# Mutating an antibody Fv against a fungal rhodanese domain

The target was a rhodanese domain-containing protein from Basidiomycota: MSYRFTSPAEAAELLKSDTKTAIIDVRDSDYIGGHITGCIHSPSGSFESDVDKLVKKLKDVPVVIVHCALSQQRGPSCARRYAAAREATDSKSDQDILVLRGGFTAFQAQYKDDPALVEGWSKEIWQSTY

The starting Fv, with heavy (H:) and light (L:) chains each numbered sequentially, was: VH: EVQLVESGGGLVQPGGSLRLSCAASGFTLSDYFIHWVRQAPGKGLEWVASIYAQADETSYADSVKGRFTISADTSKNTAYLQMNSLRAEDTAVYYCARDEYEDDIPRMAYWGQGTLVTVSS VL: DIQMTQSPSSLSASVGDRVTITCRASQSVSILLAWYQQKPGKAPKLLIYSATSLQSGVPSRFSGSRSGTDFTLTISSLQPEDFATYYCQQLDVTTGWRYTFGQGTKVEIK

Co-folded model of the target and the binder:
Amino acid sequence: MSYRFTSPAEAAELLKSDTKTAIIDVRDSDYIGGHITGCIHSPSGSFESDVDKLVKKLKDVPVVIVHCALSQQRGPSCARRYAAAREATDSKSDQDILVLRGGFTAFQAQYKDDPALVEGWSKEIWQSTY
Amino acid sequence: EVQLVESGGGLVQPGGSLRLSCAASGFTLSDYFIHWVRQAPGKGLEWVASIYAQADETSYADSVKGRFTISADTSKNTAYLQMNSLRAEDTAVYYCARDEYEDDIPRMAYWGQGTLVTVSS
Amino acid sequence: DIQMTQSPSSLSASVGDRVTITCRASQSVSILLAWYQQKPGKAPKLLIYSATSLQSGVPSRFSGSRSGTDFTLTISSLQPEDFATYYCQQLDVTTGWRYTFGQGTKVEIK
């Protein structure tokens, strides 16, 4: 079972659709400046110990989107771990496993003003950090 | 030890084609973004293309889109740049570079020594 | 797309001088900025990433700063080995992973 990238625009459309979509935010100490509304925060540093519980919790969810700040390393790594744990639990699953291209950094740049998509957004964090 | 070795440069006529190779050692190529960056004689650096082979993600500069194709063969741990419809302005040293992600922040930390492409009649 | 305007295009300086090089981005979007050093006939070498972070093995006389869309590389006390061409480079994560280099700044011995 593999993952693929999805764009911020495609992810936003999924989140506003009737399709159940779970967001797994794997940011660690950089989980600041807001997050995607309704996300599950599962820090990458403890992800291996938590992943089996996530697979069980999300068994009936058709789409899972994993991301970190930039989705360059932690996002793809955790998506692979999730996919492997899912395959080991249910090899017949057709759940879509996606990684958000550009992570929360890209998503907040487009959707920071939409509370259905982003909550807790902080101008001070994004002006000083990125 | 991380190493990138470019090859395949040479002299080619306008309108011709050439394939560059970037042989990687000391790491698994598909785990990283791999970049081609070129430098025309006496000029600055110009990003050309990038690939993340694990997820088949590619990106191209506008100046080469439609003419160049970046690809990877994970079994050979090698990236490629297929250059078609070559023009005189494509004459450059072509570098292969790899990102570093130690703190999840991408940066082109590793570079090969380059291969020269000359497009001339 | 995002353009990087680097200034000056060249400068002459003496050993021990404080040198400042500036890049300005054409847009204020999610930008990751790096600085590279290149000597003749050699591949570029990464100095600074994320605007202010010093790459491992780079001397502490190199520093980077940011103010809005203006980015600055500073060499606090120029050394003989610092005569080179310097490039800034941005990554725009919002438009599909597009990279842009500044045109370069040549630092020459006075």

Every structure and effect on binding here was a model's prediction, and none was measured.

## L: tryptophan 97 to serine

Mutating L:Trp97 to serine likely made the binder much looser than the starting design. In CDR-L3, the tryptophan had packed against target Gln72 and Arg101. With serine, the model could not place the antibody reliably, suggesting that so small a side chain left too much space unfilled.

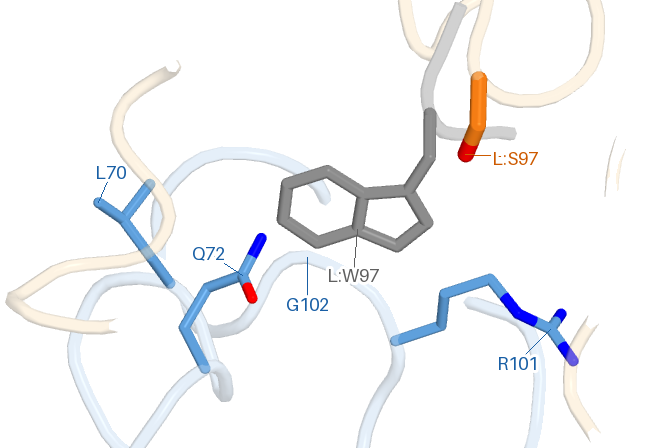
L:Trp97 to serine, overlaid on the earlier pose near target Leu70, Gln72, Arg101 and Gly102, with the old side chain gray, the new one orange and target residues blue. Only one of the repeated predictions is pictured each time, with dashes for its possible hydrogen bonds; only those that persist from model to model count as bonds in the text.

## H: tyrosine 101 to leucine

Changing H:Tyr101 to leucine hurt predicted binding. This CDR-H3 tyrosine had hydrogen-bonded to target Gln72 and rested against both Gln72 and Gln73. Leucine kept only the Gln73 contact, and its hydrocarbon side chain may have suited these polar neighbors poorly. Elsewhere, L:Val93 reached target Gly102 and L:Tyr99 hydrogen-bonded to Gln72, but the starting design stayed ahead.

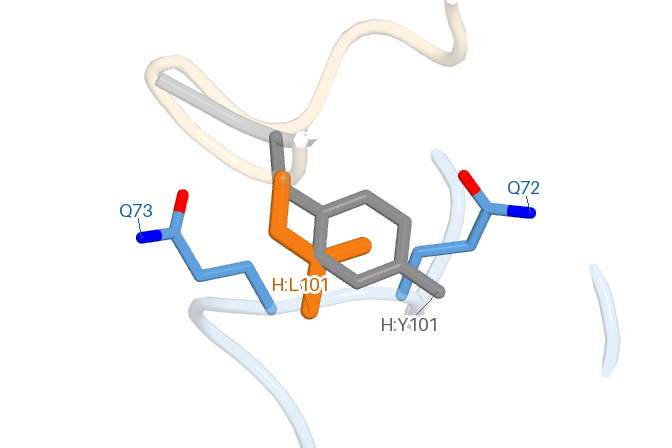
H:Tyr101 to leucine, beside target Gln72 and Gln73.

## H: tyrosine 101 to threonine

If tested, the H:Tyr101 to threonine design would be expected to come out ahead of the starting one. Threonine gave up the hydrogen bond to target Gln72 and only grazed Gln72 and Gln73, so the contacts did not explain the gain. Perhaps a small, polar residue fitted the loop more comfortably than tyrosine or leucine. This became the best design so far.

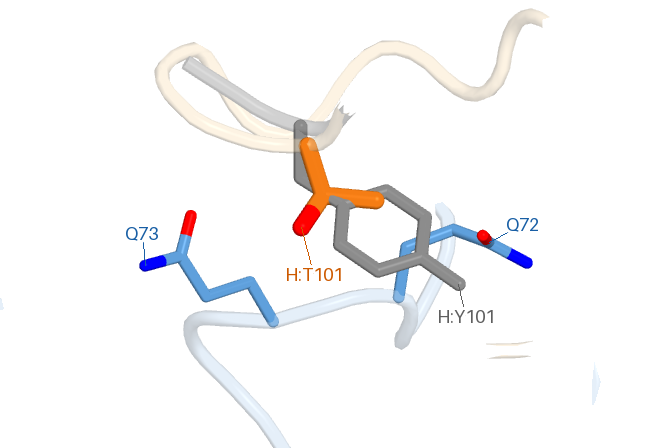
H:Tyr101 to threonine, beside target Gln72 and Gln73.

## H: proline 106 to glutamine

Compared with the best design so far, the binder carrying glutamine in place of H:Pro106 showed a loss of predicted affinity. The CDR-H3 proline had packed against target Gln72, whereas glutamine merely brushed Leu70. New hydrogen bonds from H:Asp99 to target Gln72 and from H:Asp104 to the Leu70 backbone did not compensate, nor did L:Val93 meeting Gly102. Proline restricts the backbone, so it may also have held the loop in shape.

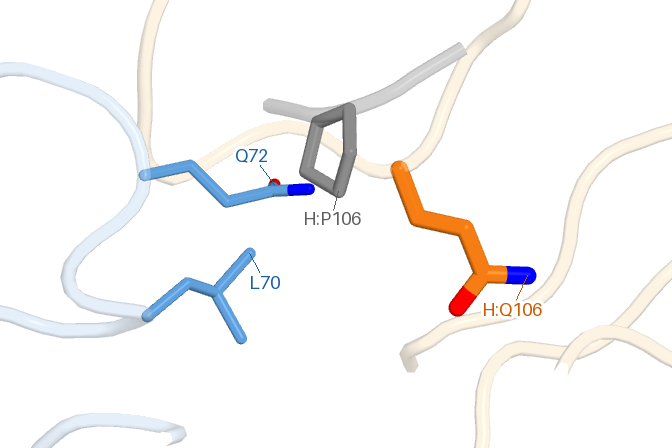
H:Pro106 to glutamine, near target Leu70 and Gln72.

## H: phenylalanine 33 to glutamate

Replacing H:Phe33 with glutamate sharply lowered predicted affinity. The CDR-H1 ring had lain against target Gln72, and without it no dependable complex emerged. A flexible, charged side chain was probably a poor substitute for a flat aromatic surface.

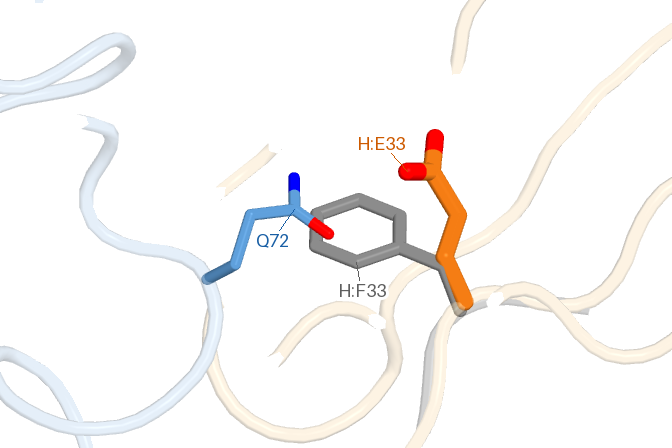
H:Phe33 to glutamate, overlaid on the earlier pose beside target Gln72.

## H: phenylalanine 33 to tryptophan

By the model's reckoning, the H:Phe33 to tryptophan design bound about as well as the best design so far. Tryptophan preserved the packing on target Gln72 and added a hydrogen bond to it. H:Asp99 also bonded to Gln72, and L:Trp97 reached target Leu70. The extra contacts brought no clear gain, suggesting that either aromatic ring sufficed, and phenylalanine was retained.

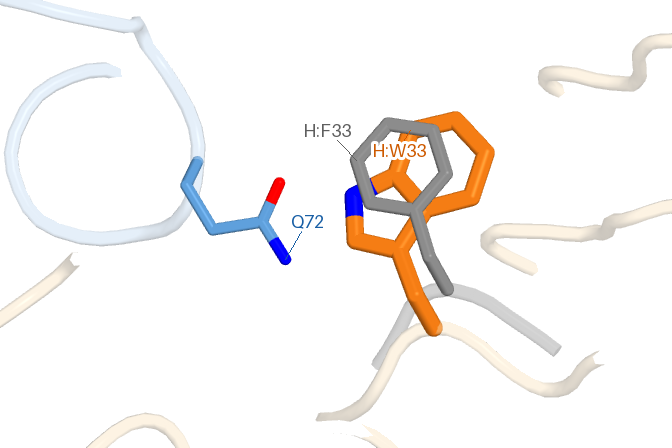
H:Phe33 to tryptophan, beside target Gln72.

## H: aspartate 104 to threonine

Mutating H:Asp104 to threonine likely made the binder far looser than the best design so far. From CDR-H3, the aspartate had formed a salt bridge with target Arg74, hydrogen-bonded to the backbone of Gln73 and Arg74, and packed against Gln72. The threonine design had no trustworthy docking arrangement. A neutral hydroxyl presumably could not replace a carboxylate that served both charge pairing and backbone bonding.

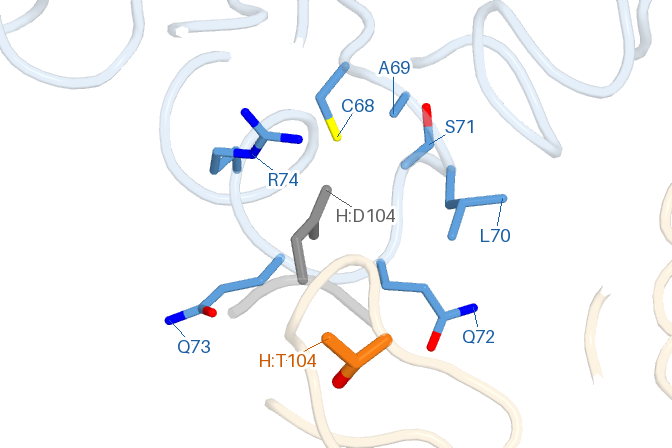
H:Asp104 to threonine, overlaid on the earlier pose along target Cys68 to Arg74.

## H: tyrosine 52 to phenylalanine

Changing H:Tyr52 to phenylalanine helped predicted binding. The CDR-H2 tyrosine had packed against target Phe5; phenylalanine kept that contact and added Pro76. Elsewhere, H:Asp31 gained a salt bridge with target Arg80. The tyrosine hydroxyl had made no hydrogen bond to the target, so removing it plausibly let the ring settle into this nonpolar patch. The mutation joined H:Thr101 in the best design so far.

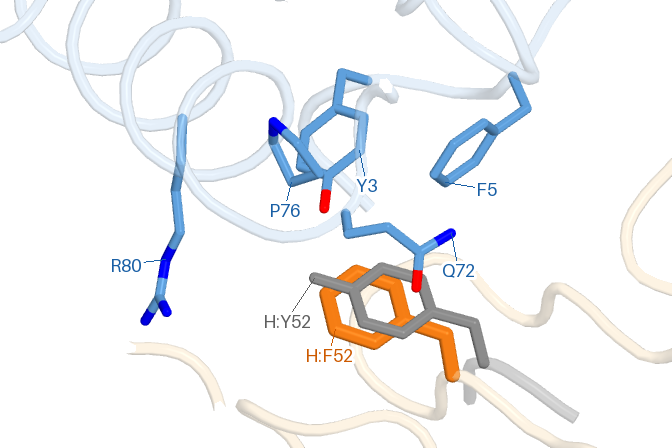
H:Tyr52 to phenylalanine, among target Tyr3, Phe5, Gln72, Pro76 and Arg80.

## H: threonine 101 to tyrosine

Returning H:Thr101 to tyrosine was expected to put the design behind the best so far. Threonine had by now settled against target Gln73, and tyrosine covered both Gln72 and Gln73. However, the H:Asp31 salt bridge to target Arg80 disappeared, as did a contact between H:Pro106 and target Leu70. The larger ring may have shifted the fit at other positions, and threonine stayed.

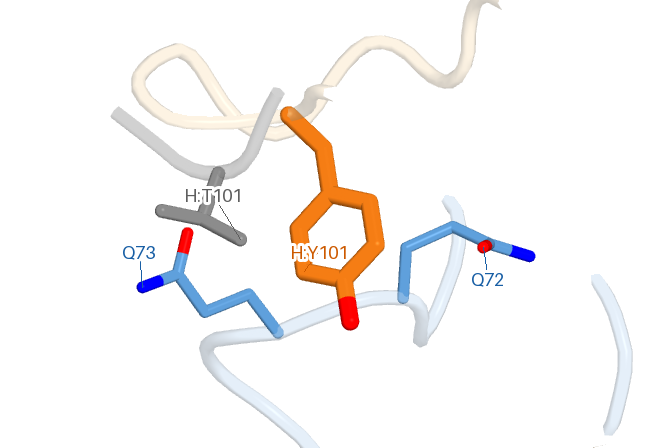
H:Thr101 to tyrosine, beside target Gln72 and Gln73.

## L: valine 93 to glutamine

Against the best design so far, the binder with L:Val93 changed to glutamine showed a large loss of predicted affinity. The CDR-L3 valine had packed against Thr105 and Ala106 on a target helix. With glutamine, the model found no convincing binding mode, perhaps because a longer, polar side chain did not fit against these small residues.

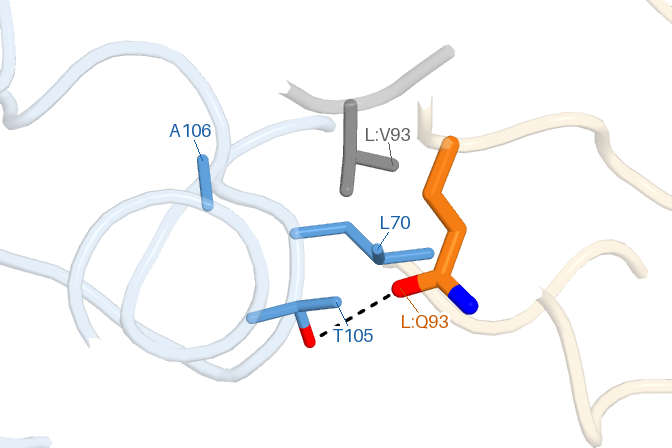
L:Val93 to glutamine, overlaid on the earlier pose near target Leu70, Thr105 and Ala106.

## H: proline 106 to arginine

Replacing H:Pro106 with arginine greatly lowered predicted affinity. Proline had nestled against target Leu70 and Gln72, while arginine left the placement of the antibody uncertain. As with glutamine, a long, flexible side chain seemed a poor replacement for the compact ring, and a positive charge near target Arg74 may have added to the cost.

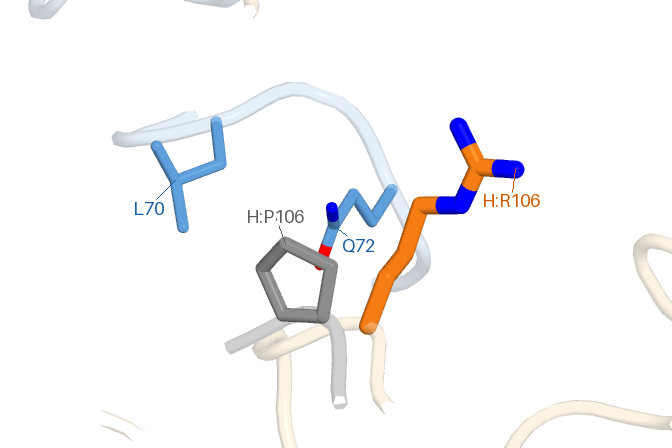
H:Pro106 to arginine, overlaid on the earlier pose near target Leu70 and Gln72.

## H: alanine 55 to tryptophan

The model judged the H:Ala55 to tryptophan design a much weaker binder than the best design so far. The CDR-H2 alanine had sat against target Tyr3 and Phe5, and the mutant yielded no reliable complex. Although aromatic rings often pack well together, a spot that suited a methyl group probably had no room for an indole.

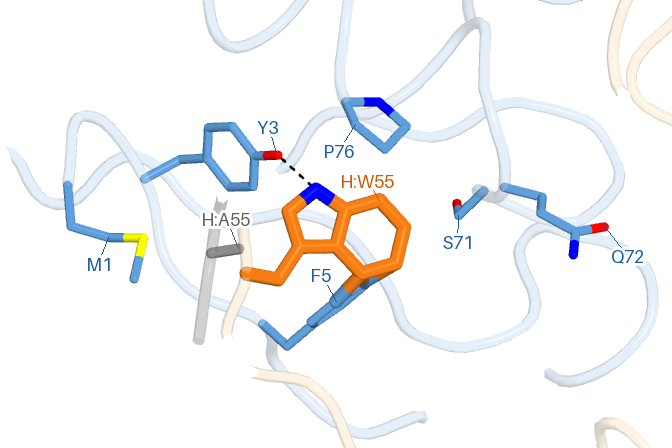
H:Ala55 to tryptophan, overlaid on the earlier pose near target Met1, Tyr3, Phe5, Ser71, Gln72 and Pro76.

## L: tryptophan 97 to isoleucine

Mutating L:Trp97 to isoleucine likely made the binder much looser than the best design so far. Tryptophan had packed against target Gln72 and Arg101, but isoleucine, like serine, gave no credible docked structure. Hydrophobicity alone was apparently not enough, and the site may have needed a ring's reach and flat shape.

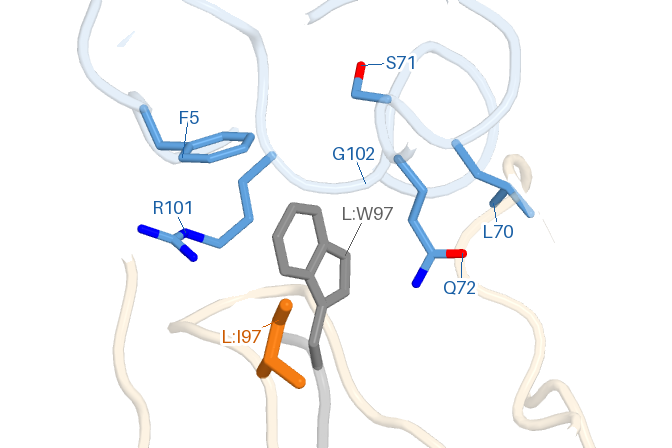
L:Trp97 to isoleucine, overlaid on the earlier pose among target Phe5, Leu70, Ser71, Gln72, Arg101 and Gly102.

## L: tryptophan 97 to tyrosine

Changing L:Trp97 to tyrosine helped predicted binding greatly. Tyrosine kept the packing against target Gln72 and Arg101, extended it to Phe5 and Gly102, and hydrogen-bonded to the backbone of Leu70, Ser71 and Gly102. L:Tyr99 also gained a hydrogen bond to target Gln72. The likely explanation was that tyrosine preserved the aromatic surface missing from serine and isoleucine while delivering a hydroxyl to the target's backbone. It was carried into the best design so far.

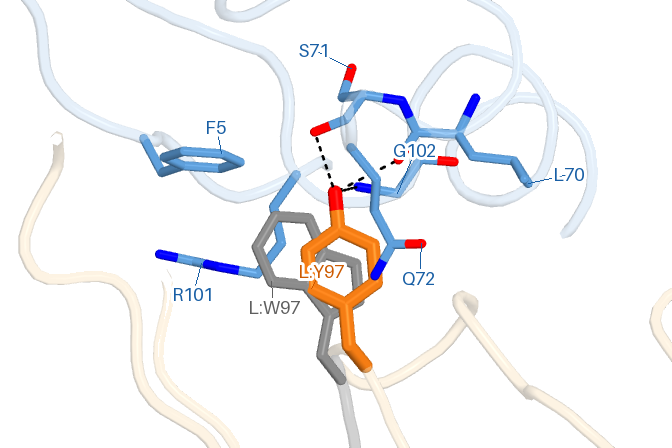
L:Trp97 to tyrosine, among target Phe5, Leu70, Ser71, Gln72, Arg101 and Gly102.

## L: leucine 32 to isoleucine

If tested, the L:Leu32 to isoleucine design would be expected to come out roughly level with the best design so far. Both side chains packed from CDR-L1 against target Leu70, so this nonpolar contact seemed to tolerate a change in branching. Leucine was kept.

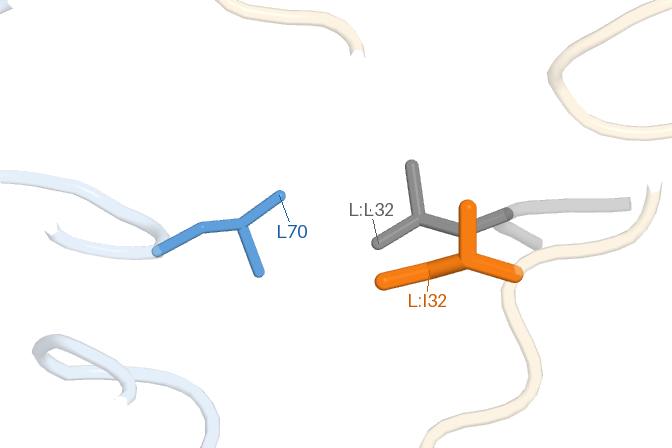
L:Leu32 to isoleucine, beside target Leu70.

## H: glutamate 57 to methionine

Relative to the best design so far, the binder with methionine in place of H:Glu57 showed a steep loss of predicted affinity. The CDR-H2 glutamate had packed against target Phe5 and Arg101 and formed a salt bridge with the arginine. With methionine, the model could not settle on a complex. Since methionine offered similar length without the charge, the salt bridge was probably the important loss.

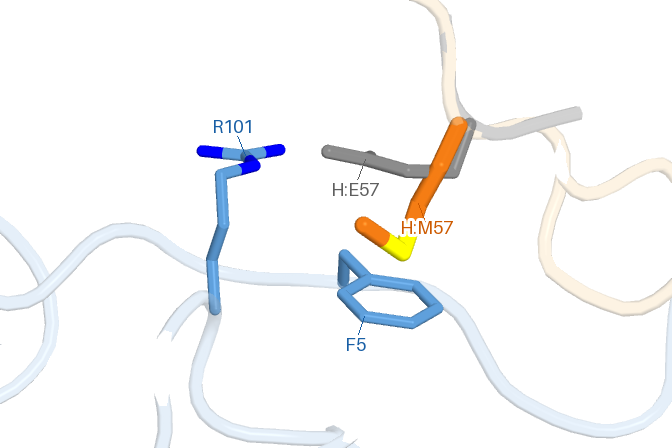
H:Glu57 to methionine, overlaid on the earlier pose beside target Phe5 and Arg101.

## The final design

The best design overall carried H: tyrosine 52 to phenylalanine, H: tyrosine 101 to threonine and L: tryptophan 97 to tyrosine. It was predicted to bind far better than the starting design, with a confidently modelled interface.

Its sequence was: VH: EVQLVESGGGLVQPGGSLRLSCAASGFTLSDYFIHWVRQAPGKGLEWVASIFAQADETSYADSVKGRFTISADTSKNTAYLQMNSLRAEDTAVYYCARDETEDDIPRMAYWGQGTLVTVSS VL: DIQMTQSPSSLSASVGDRVTITCRASQSVSILLAWYQQKPGKAPKLLIYSATSLQSGVPSRFSGSRSGTDFTLTISSLQPEDFATYYCQQLDVTTGYRYTFGQGTKVEIK

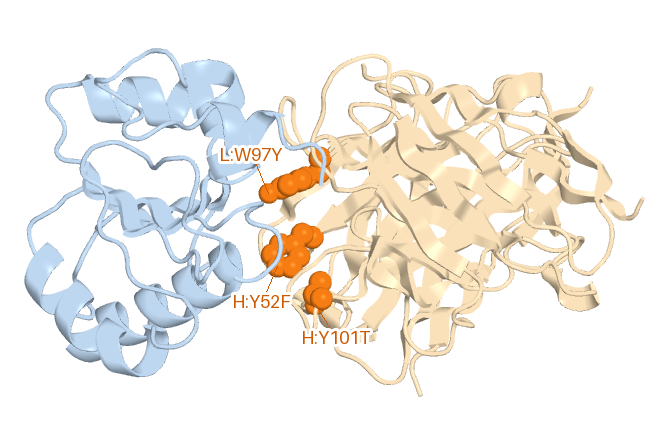
The final complex, with the target pale blue, the binder pale orange and side chains that differ from the start shown as orange spheres.

## What the predictions favored against this target

The interface centered on the target loop from Leu70 to Gln73. Around it, the predictions favored an aromatic ring at H:33, proline at H:106 and, most strikingly, tyrosine at L:97, where packing combined with backbone hydrogen bonds. At H:101, small threonine did better than tyrosine or leucine, while L:32 accepted leucine or isoleucine.

The target's arginines favored acidic partners: H:Asp104 for Arg74 and H:Glu57 for Arg101. H:Asp31 also paired with Arg80, though it was never mutated. The patch formed by target Tyr3, Phe5 and Pro76 favored phenylalanine at H:52 and little alanine at H:55, and the helix bearing target Thr105 and Ala106 favored compact, nonpolar valine at L:93.

The predictions argued against neutralizing H:57 or H:104, removing the rings at H:33 or L:97, adding a bulky ring at H:55, and placing long polar side chains at H:106 or L:93.